# Redesigning an antibody Fv against the FtsQ POTRA domain

The target is the POTRA domain of cell division protein FtsQ from Xanthomonas campestris pv. campestris.

Target sequence: WPLARLRVSGDFKRVPAEELRAVVLPYARSGFFAVKLQDAQDAIARLPWVESAQVRKRWPDVLEVHVVEH

Starting Fv, numbered sequentially along each chain: VH: QVHLVQSGAEVKEPGSSVTVSCKASGGSSSNLDISWVRQAPGQGLEWMGGISSVLGTITSAQRFQGRVTFTADESTTTVYMDLSSLRSDDTAVYYCARHMNIYTLYLDGAVDTSMDSWGQGTLVTVSS VL: EIVMTQSPATLSLSSGERATLSCRASRSIITALAWYQQKPGQAPRLLIYDASDRATGFSARFAGSGSGTEFTLTISSLQSEDSAIYYCQQDDYYLPLTFGQGTKVEIK

Folding the sequences together gives this model.
């Protein structure tokens, strides 16, 4: 089942939507059942503006991401 | 929890201008994504525009372009709506509303977020 | 601009009945749809976001569904405090935001 949405929560000044999509897209292509959540979380956490990230999936097509900025 | 407190009711003459203020307090201070929505007596809700810190833009609905200006003072966490060239059909309650810190990014490029905190409203009456 | 059309204009039901409110978008908005509740003399209150997610403070009696152009708000057991006007809203943040005209829910 294809993932279509990235739901982002956190205390942001700005959401860099293009950057987040680019990081998440390779993992989203695996689909809802096959997605490697820890790998996606680690990829988001490597973004320079991200202190930490938590990733969960939500049926049918959402990755939920909670982000803490530096 | 964010609280939005608006300035008091105003009675205006046609052709004049009004400024409505909206002060945010409590909760996160870094996000000033504020929309303005008005409601004429007995009518539905009408989005006027606002300030988006997430998009870095100030926008207005097409019917208000040229008449409405939105500004923000980050030091006081206050946003302002200025509406000029008032006419009797501008009589309405004007609400400010803050967009939530939950954004849905569609992988095809769209972004959505909803207004989860609303001010108490400001009645602006334009005499006929 | 995306036109939001709500039906019915008024829904008059008895306490305990199931209320079904419809909202149609003039073109696909995927799930970029919010519902607001407004009681007389009060500001609107966010009820549902992203078509189906319930806002804090509303009971599970409220459920949003739909995608694309057709959306539904269901109140599974209507209570007296649910008497209000309900607005749907297209909330794609890159487009001008638009509201439906509202559905008034009344308790007989």

All structures and binding effects here are computed estimates, and none has been tested by experiment.

## Trial 1. What happens with heavy-chain S30E and Y103L plus light-chain Y94W?

Result: A predicted loss, so the starting design remains the parent, the best design so far. Heavy-chain Leu103 keeps the backbone hydrogen bond to target Val8 and adds packing against Phe12 and Val15. However, heavy-chain positions 28 and 30 lose their hydrogen bonds to target Asp11, which may repel the new glutamate. Light-chain Trp94 finds no lasting contact.

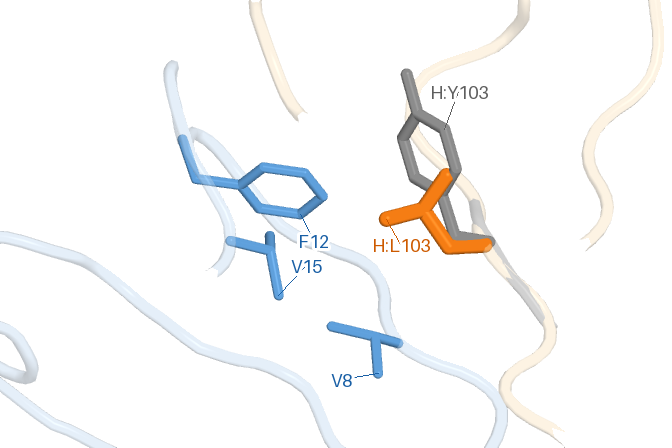
Heavy-chain Y103L (old side chain gray, new orange) with target Val8, Phe12 and Val15 (blue). Dashes in these pictures mark polar contacts in a single prediction; the discussion ignores those that don't recur across predictions.

## Trial 2. How do heavy-chain Y106L and L107I fare?

Result: The calculation disfavors them. Heavy-chain Leu106 preserves the tyrosine's contacts, but Ile107 loses the packing against target Leu25, perhaps because it branches too near the backbone to reach that helix. Heavy-chain Ser28 also lets go of target Asp11.

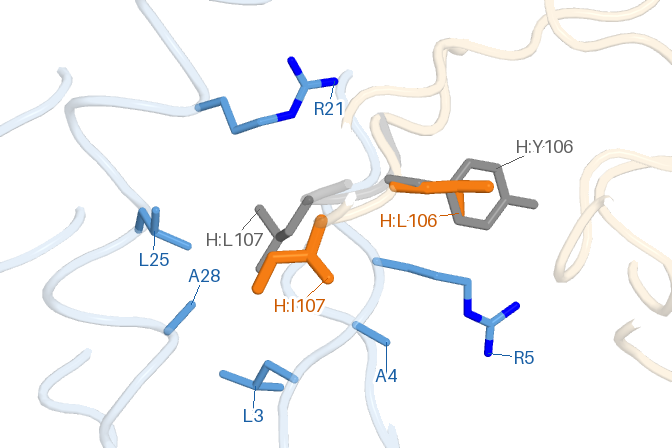
Heavy-chain Y106L and L107I with target Ala4, Arg5, Arg21 and Leu25.

## Trial 3. What do heavy-chain S53Q and N101V change?

Result: They bring a predicted loss. Heavy-chain Gln53 gains a backbone hydrogen bond with target Arg14, while Val101, like the asparagine before it, only brushes the target around Gly10. These contacts do not explain the loss.

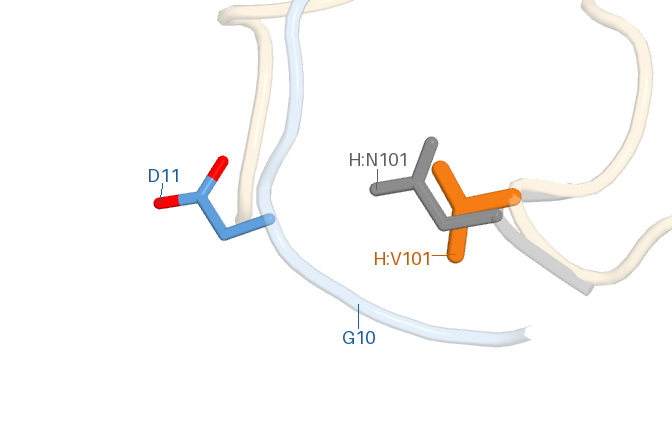
Heavy-chain N101V with target Gly10 and Asp11.

## Trial 4. What about heavy-chain N101G and A110E?

Result: The pair is disfavored by the calculation. Heavy-chain Gly101 gains a backbone hydrogen bond to target Gly10, and Glu110 keeps the one to target Arg21 without adding a salt bridge. Glycine may loosen CDR-H3, but the contacts show no clear cause.

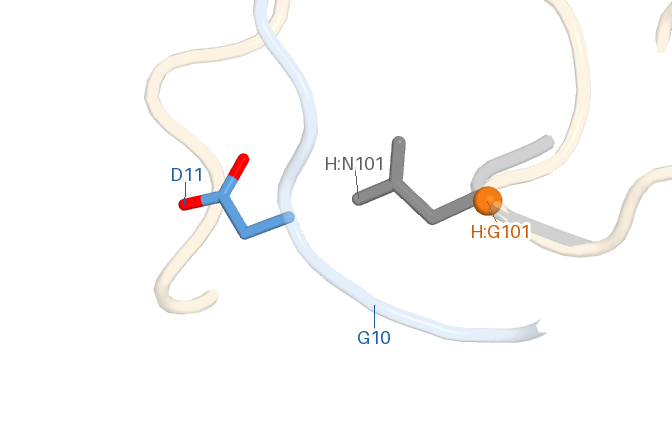
Heavy-chain N101G with target Gly10 and Asp11.

## Trial 5. How do heavy-chain S30F and light-chain D53W compare with the parent?

Result: They give a predicted loss. Light-chain Trp53 lies against target Arg7, giving up the aspartate's salt bridges to Arg7 and Arg58. Heavy-chain positions 28 and 30 stop bonding to target Asp11. The aromatic packing apparently does not repay the lost polar contacts.

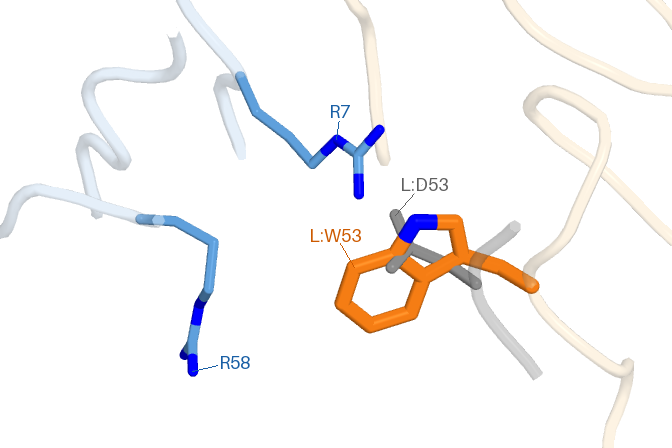
Light-chain D53W with target Arg7 and Arg58.

## Trial 6. What follows from heavy-chain Y103L and G109I?

Result: The calculation disfavors this pair. Both positions keep their backbone hydrogen bonds, heavy-chain Leu103 reaches target Val15, and heavy-chain Asn101 settles against target Phe12. The added packing leaves the loss unexplained.

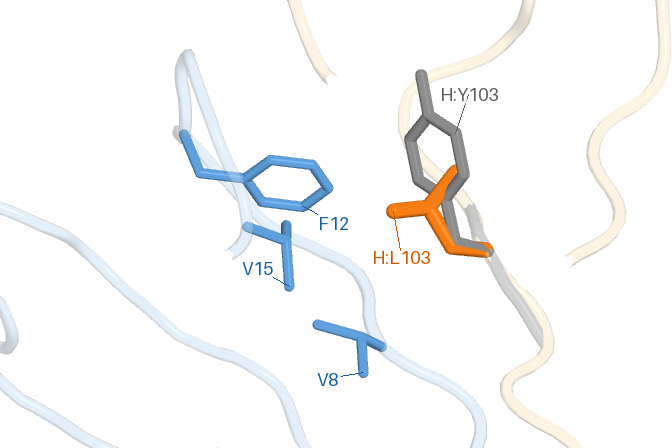
Heavy-chain Y103L with target Val8, Phe12 and Val15.

## Trial 7. What happens with heavy-chain I102E, Y103F and D112S?

Result: A predicted gain, and all three replacements enter the parent. Where heavy-chain Ile102 only rested against target Arg7, Glu102 adds a salt bridge to it and packs against Ser9. Heavy-chain Phe103, lacking tyrosine's hydroxyl, nestles among the hydrophobic target residues Val8, Phe12 and Val15. Heavy-chain Ser112 makes no stable contact.

Hydrogen bonds form from heavy-chain Thr104 to target Arg7 and from light-chain Tyr94 to target Glu18, while heavy-chain Ser28 loses its bond to target Asp11. Charge pairing and hydrophobic fit are plausible causes, though no single replacement can take the credit.

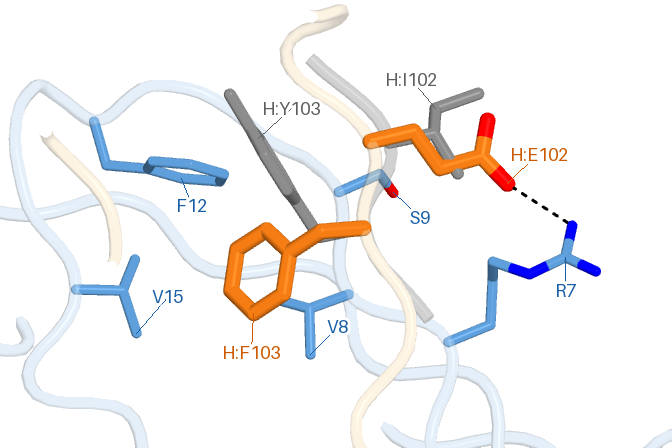
Heavy-chain I102E and Y103F with target Arg7, Val8, Ser9, Phe12 and Val15.

## Trial 8. How do heavy-chain A110S and light-chain D53I fare?

Result: The prediction is essentially unchanged, and the parent stays. Light-chain positions 50 and 53 both lose salt bridges to target Arg7. Heavy-chain Ser110 keeps the backbone bond to target Arg21. New contacts may compensate: heavy-chain Ser30 and Asn31 meet target Lys13, and heavy-chain Asn101 bonds to target Gly10.

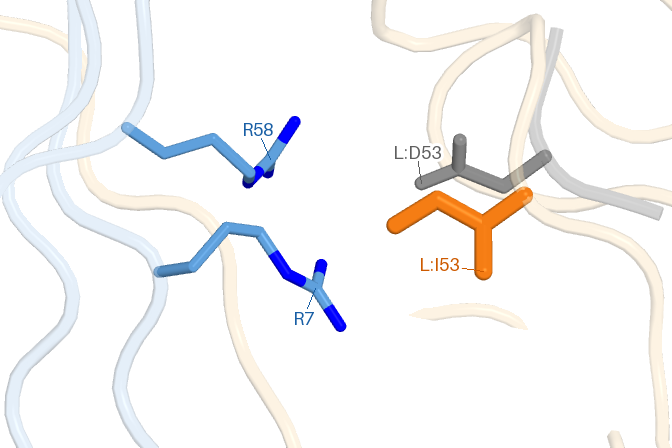
Light-chain D53I with target Arg7 and Arg58.

## Trial 9. What do heavy-chain V54I, L107G and A110I do together?

Result: They cause a large predicted loss. The variant cannot be placed reliably on the target, so its contacts are unknown. In the parent, heavy-chain Leu107 lies against target Leu3, Ala4 and Leu25. Removing that side chain is a plausible cause, though it is not isolated here.

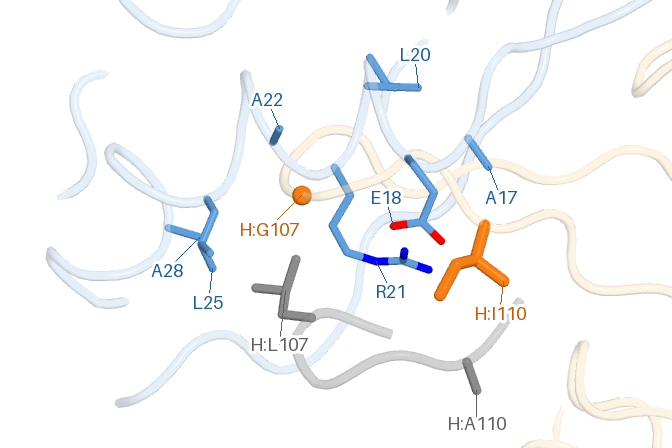
Heavy-chain L107G and A110I, overlaid on the parent's pose, with target Ala17, Arg21, Leu25 and Ala28.

## Trial 10. What about heavy-chain V54I with light-chain D53I?

Result: The calculation favors the pair, and both are carried forward. Heavy-chain Val54 only grazed target Val15, whereas the larger Ile54 packs against Phe12 and Val15 and bonds backbone to backbone with Val15. Heavy-chain Leu107 also reaches target Ala28.

Light-chain positions 50 and 53 lose their salt bridges to target Arg7, and light-chain Tyr94 its bond to target Glu18, while light-chain Thr31 and Tyr49 gain packing against target Arg5 and Arg7, respectively. Since D53I belonged to a neutral pair in trial 8, fuller coverage of the hydrophobic patch seems the likelier explanation.

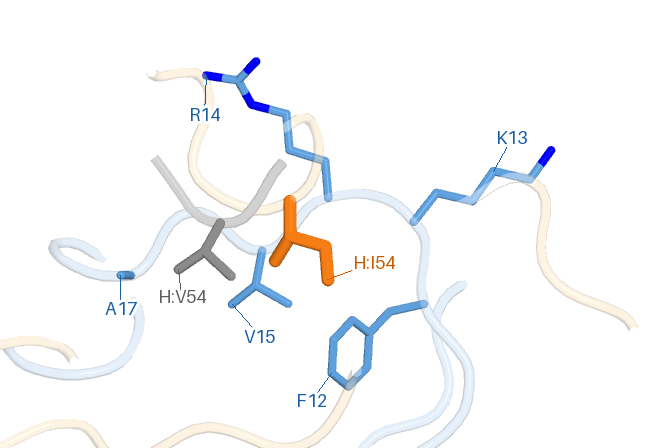
Heavy-chain V54I with target Phe12, Lys13, Arg14 and Val15.

## Trial 11. How do heavy-chain N101G and A110I compare with the parent?

Result: A predicted loss. Heavy-chain Asn101 bonded to the backbone of target Gly10 and packed against Phe12, and glycine does neither here. Heavy-chain position 110 has no lasting contact before or after. New hydrogen bonds from heavy-chain Ser30 and Ser53 to the same target loop apparently fail to compensate.

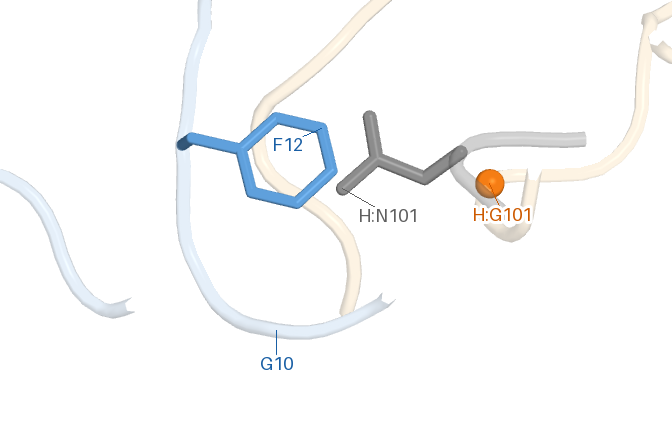
Heavy-chain N101G with target Gly10 and Phe12.

## Trial 12. What follows from heavy-chain N101R and E102F?

Result: The calculation strongly disfavors them. Heavy-chain Arg101 trades the contacts with target Gly10 and Phe12 for a salt bridge to Asp11. Heavy-chain Phe102 still covers target Arg7 and Ser9 but cannot pair with the arginine's charge. Either change may be costly, even though light-chain Asp50 regains its bridge to that arginine.

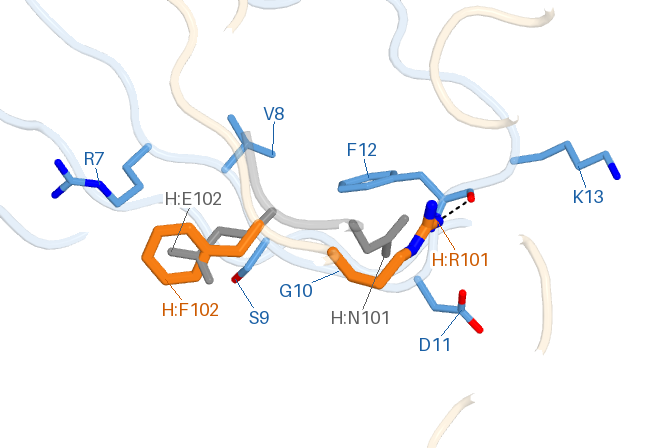
Heavy-chain N101R and E102F with target Arg7, Ser9, Gly10, Asp11 and Phe12.

## Trial 13. What do heavy-chain L107V and light-chain I53P change?

Result: They produce a predicted loss. Heavy-chain Val107 holds on to target Ala4 but seems too short to reach Leu25 and Ala28. Light-chain position 53 only skims the target either way. Heavy-chain Ile54 also loses its hold on target Val15, which may add to the cost.

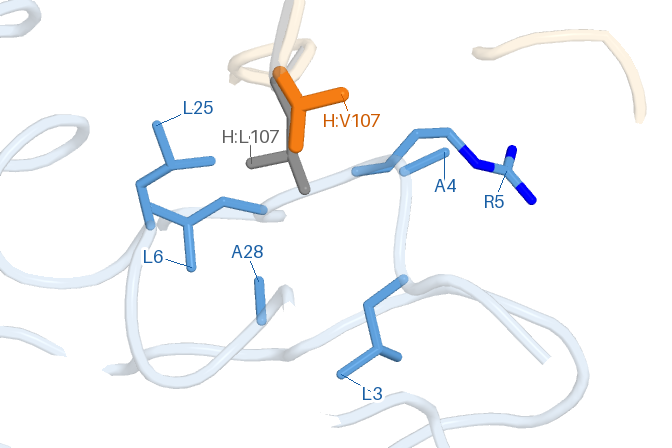
Heavy-chain L107V with target Ala4, Leu25 and Ala28.

## Trial 14. How do heavy-chain S30N and E102I fare?

Result: The pair is disfavored by the calculation. Heavy-chain Asn30 gains packing against target Lys13, but restoring heavy-chain Ile102 removes its salt bridge to target Arg7 and its contact with Ser9. As in trial 12, the returning bridge from light-chain Asp50 appears to be an inadequate substitute.

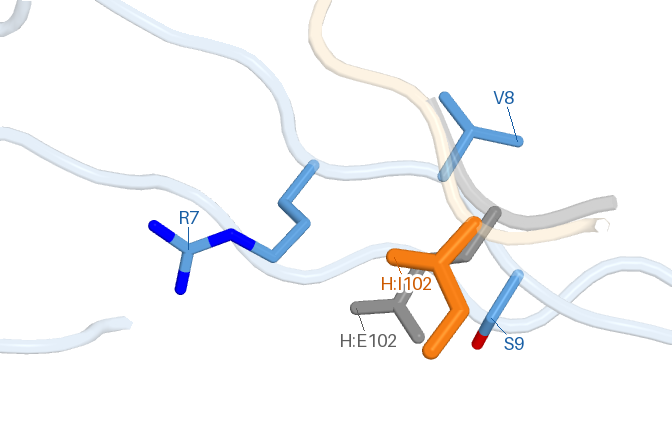
Heavy-chain E102I with target Arg7, Val8 and Ser9.

## Trial 15. What happens with heavy-chain F103H and Y106M?

Result: A large predicted loss. Heavy-chain His103 keeps its backbone bond and its contact with target Val15 but no longer packs against Val8 or Phe12, suggesting that a smaller, polar ring suits this patch poorly. Heavy-chain Ile54 and Thr104 also lose hydrogen bonds. Heavy-chain Met106 still lies against target Arg5 and gains a backbone bond to Arg21.

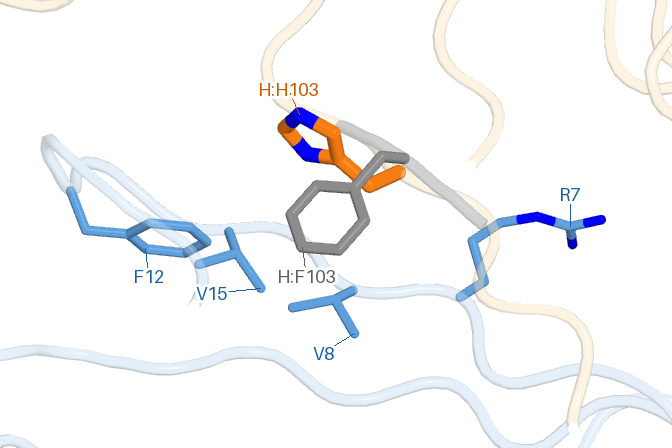
Heavy-chain F103H with target Val8, Phe12 and Val15.

## Trial 16. What about heavy-chain I34F and T57M?

Result: The calculation favors them, and both join the parent. Neither position has a stable target contact before or after. Light-chain Tyr94 regains its hydrogen bond to target Glu18, while heavy-chain Leu107 slips off target Ala28. An indirect effect on loop shape is possible, but the contacts do not establish one.

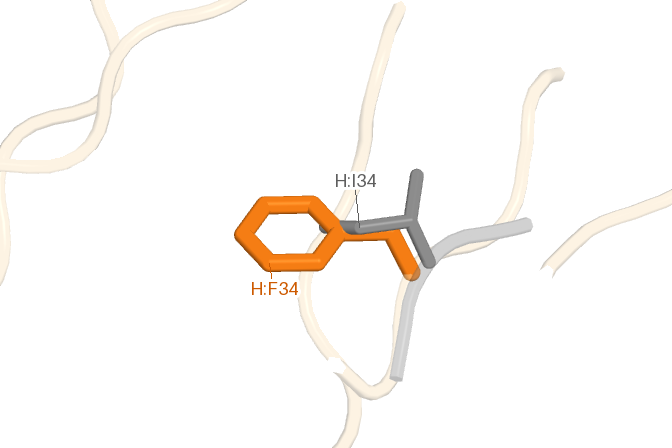
Heavy-chain I34F, with no target residue near enough to be shown.

## Which design is best overall?

The design from trial 16 is best, with a large predicted gain over the start. It carries heavy-chain I34F, V54I, T57M, I102E, Y103F and D112S, plus light-chain D53I.

Final sequence: VH: QVHLVQSGAEVKEPGSSVTVSCKASGGSSSNLDFSWVRQAPGQGLEWMGGISSILGMITSAQRFQGRVTFTADESTTTVYMDLSSLRSDDTAVYYCARHMNEFTLYLDGAVSTSMDSWGQGTLVTVSS VL: EIVMTQSPATLSLSSGERATLSCRASRSIITALAWYQQKPGQAPRLLIYDASIRATGFSARFAGSGSGTEFTLTISSLQSEDSAIYYCQQDDYYLPLTFGQGTKVEIK

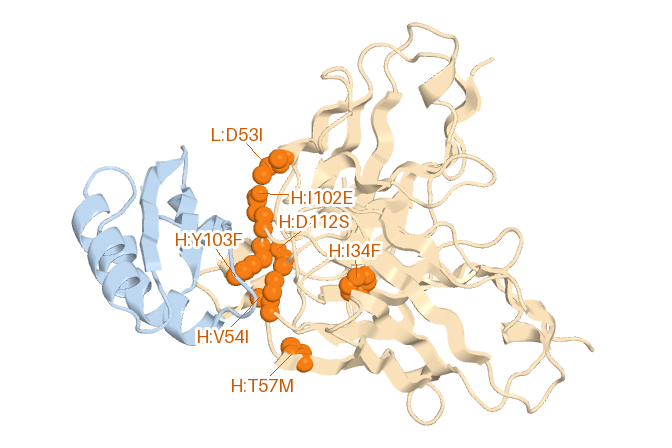
The final complex, with the target pale blue, the binder pale orange and side chains that differ from the start as orange spheres.

## What does this target want from a binder?

The predictions favor a CDR-H3 that runs along the target's strand, with heavy-chain Phe103, Leu105 and Leu107 bonding backbone to backbone with target Val8, Leu6 and Ala4, respectively. Further backbone bonds hold target Arg21.

For side chains, they favor hydrophobic heavy-chain Phe103 and Ile54 over target Phe12 and Val15, and a leucine at heavy-chain 107 that reaches target Leu25. Acidic residues suit the strand's arginines: heavy-chain Glu102 pairs with target Arg7, and light-chain Asp50 with target Arg5 and Arg7, while the acid at light-chain 53 appears dispensable. The small polar side chain of heavy-chain Asn101 fits the target loop at Gly10.

Because replacements came in groups, the cautions are inferences. In the heavy chain, the calculation disfavors designs that replace Asn101, exchange Glu102 for a hydrophobic residue, put leucine or histidine at 103, or put glycine or a β-branched residue at 107.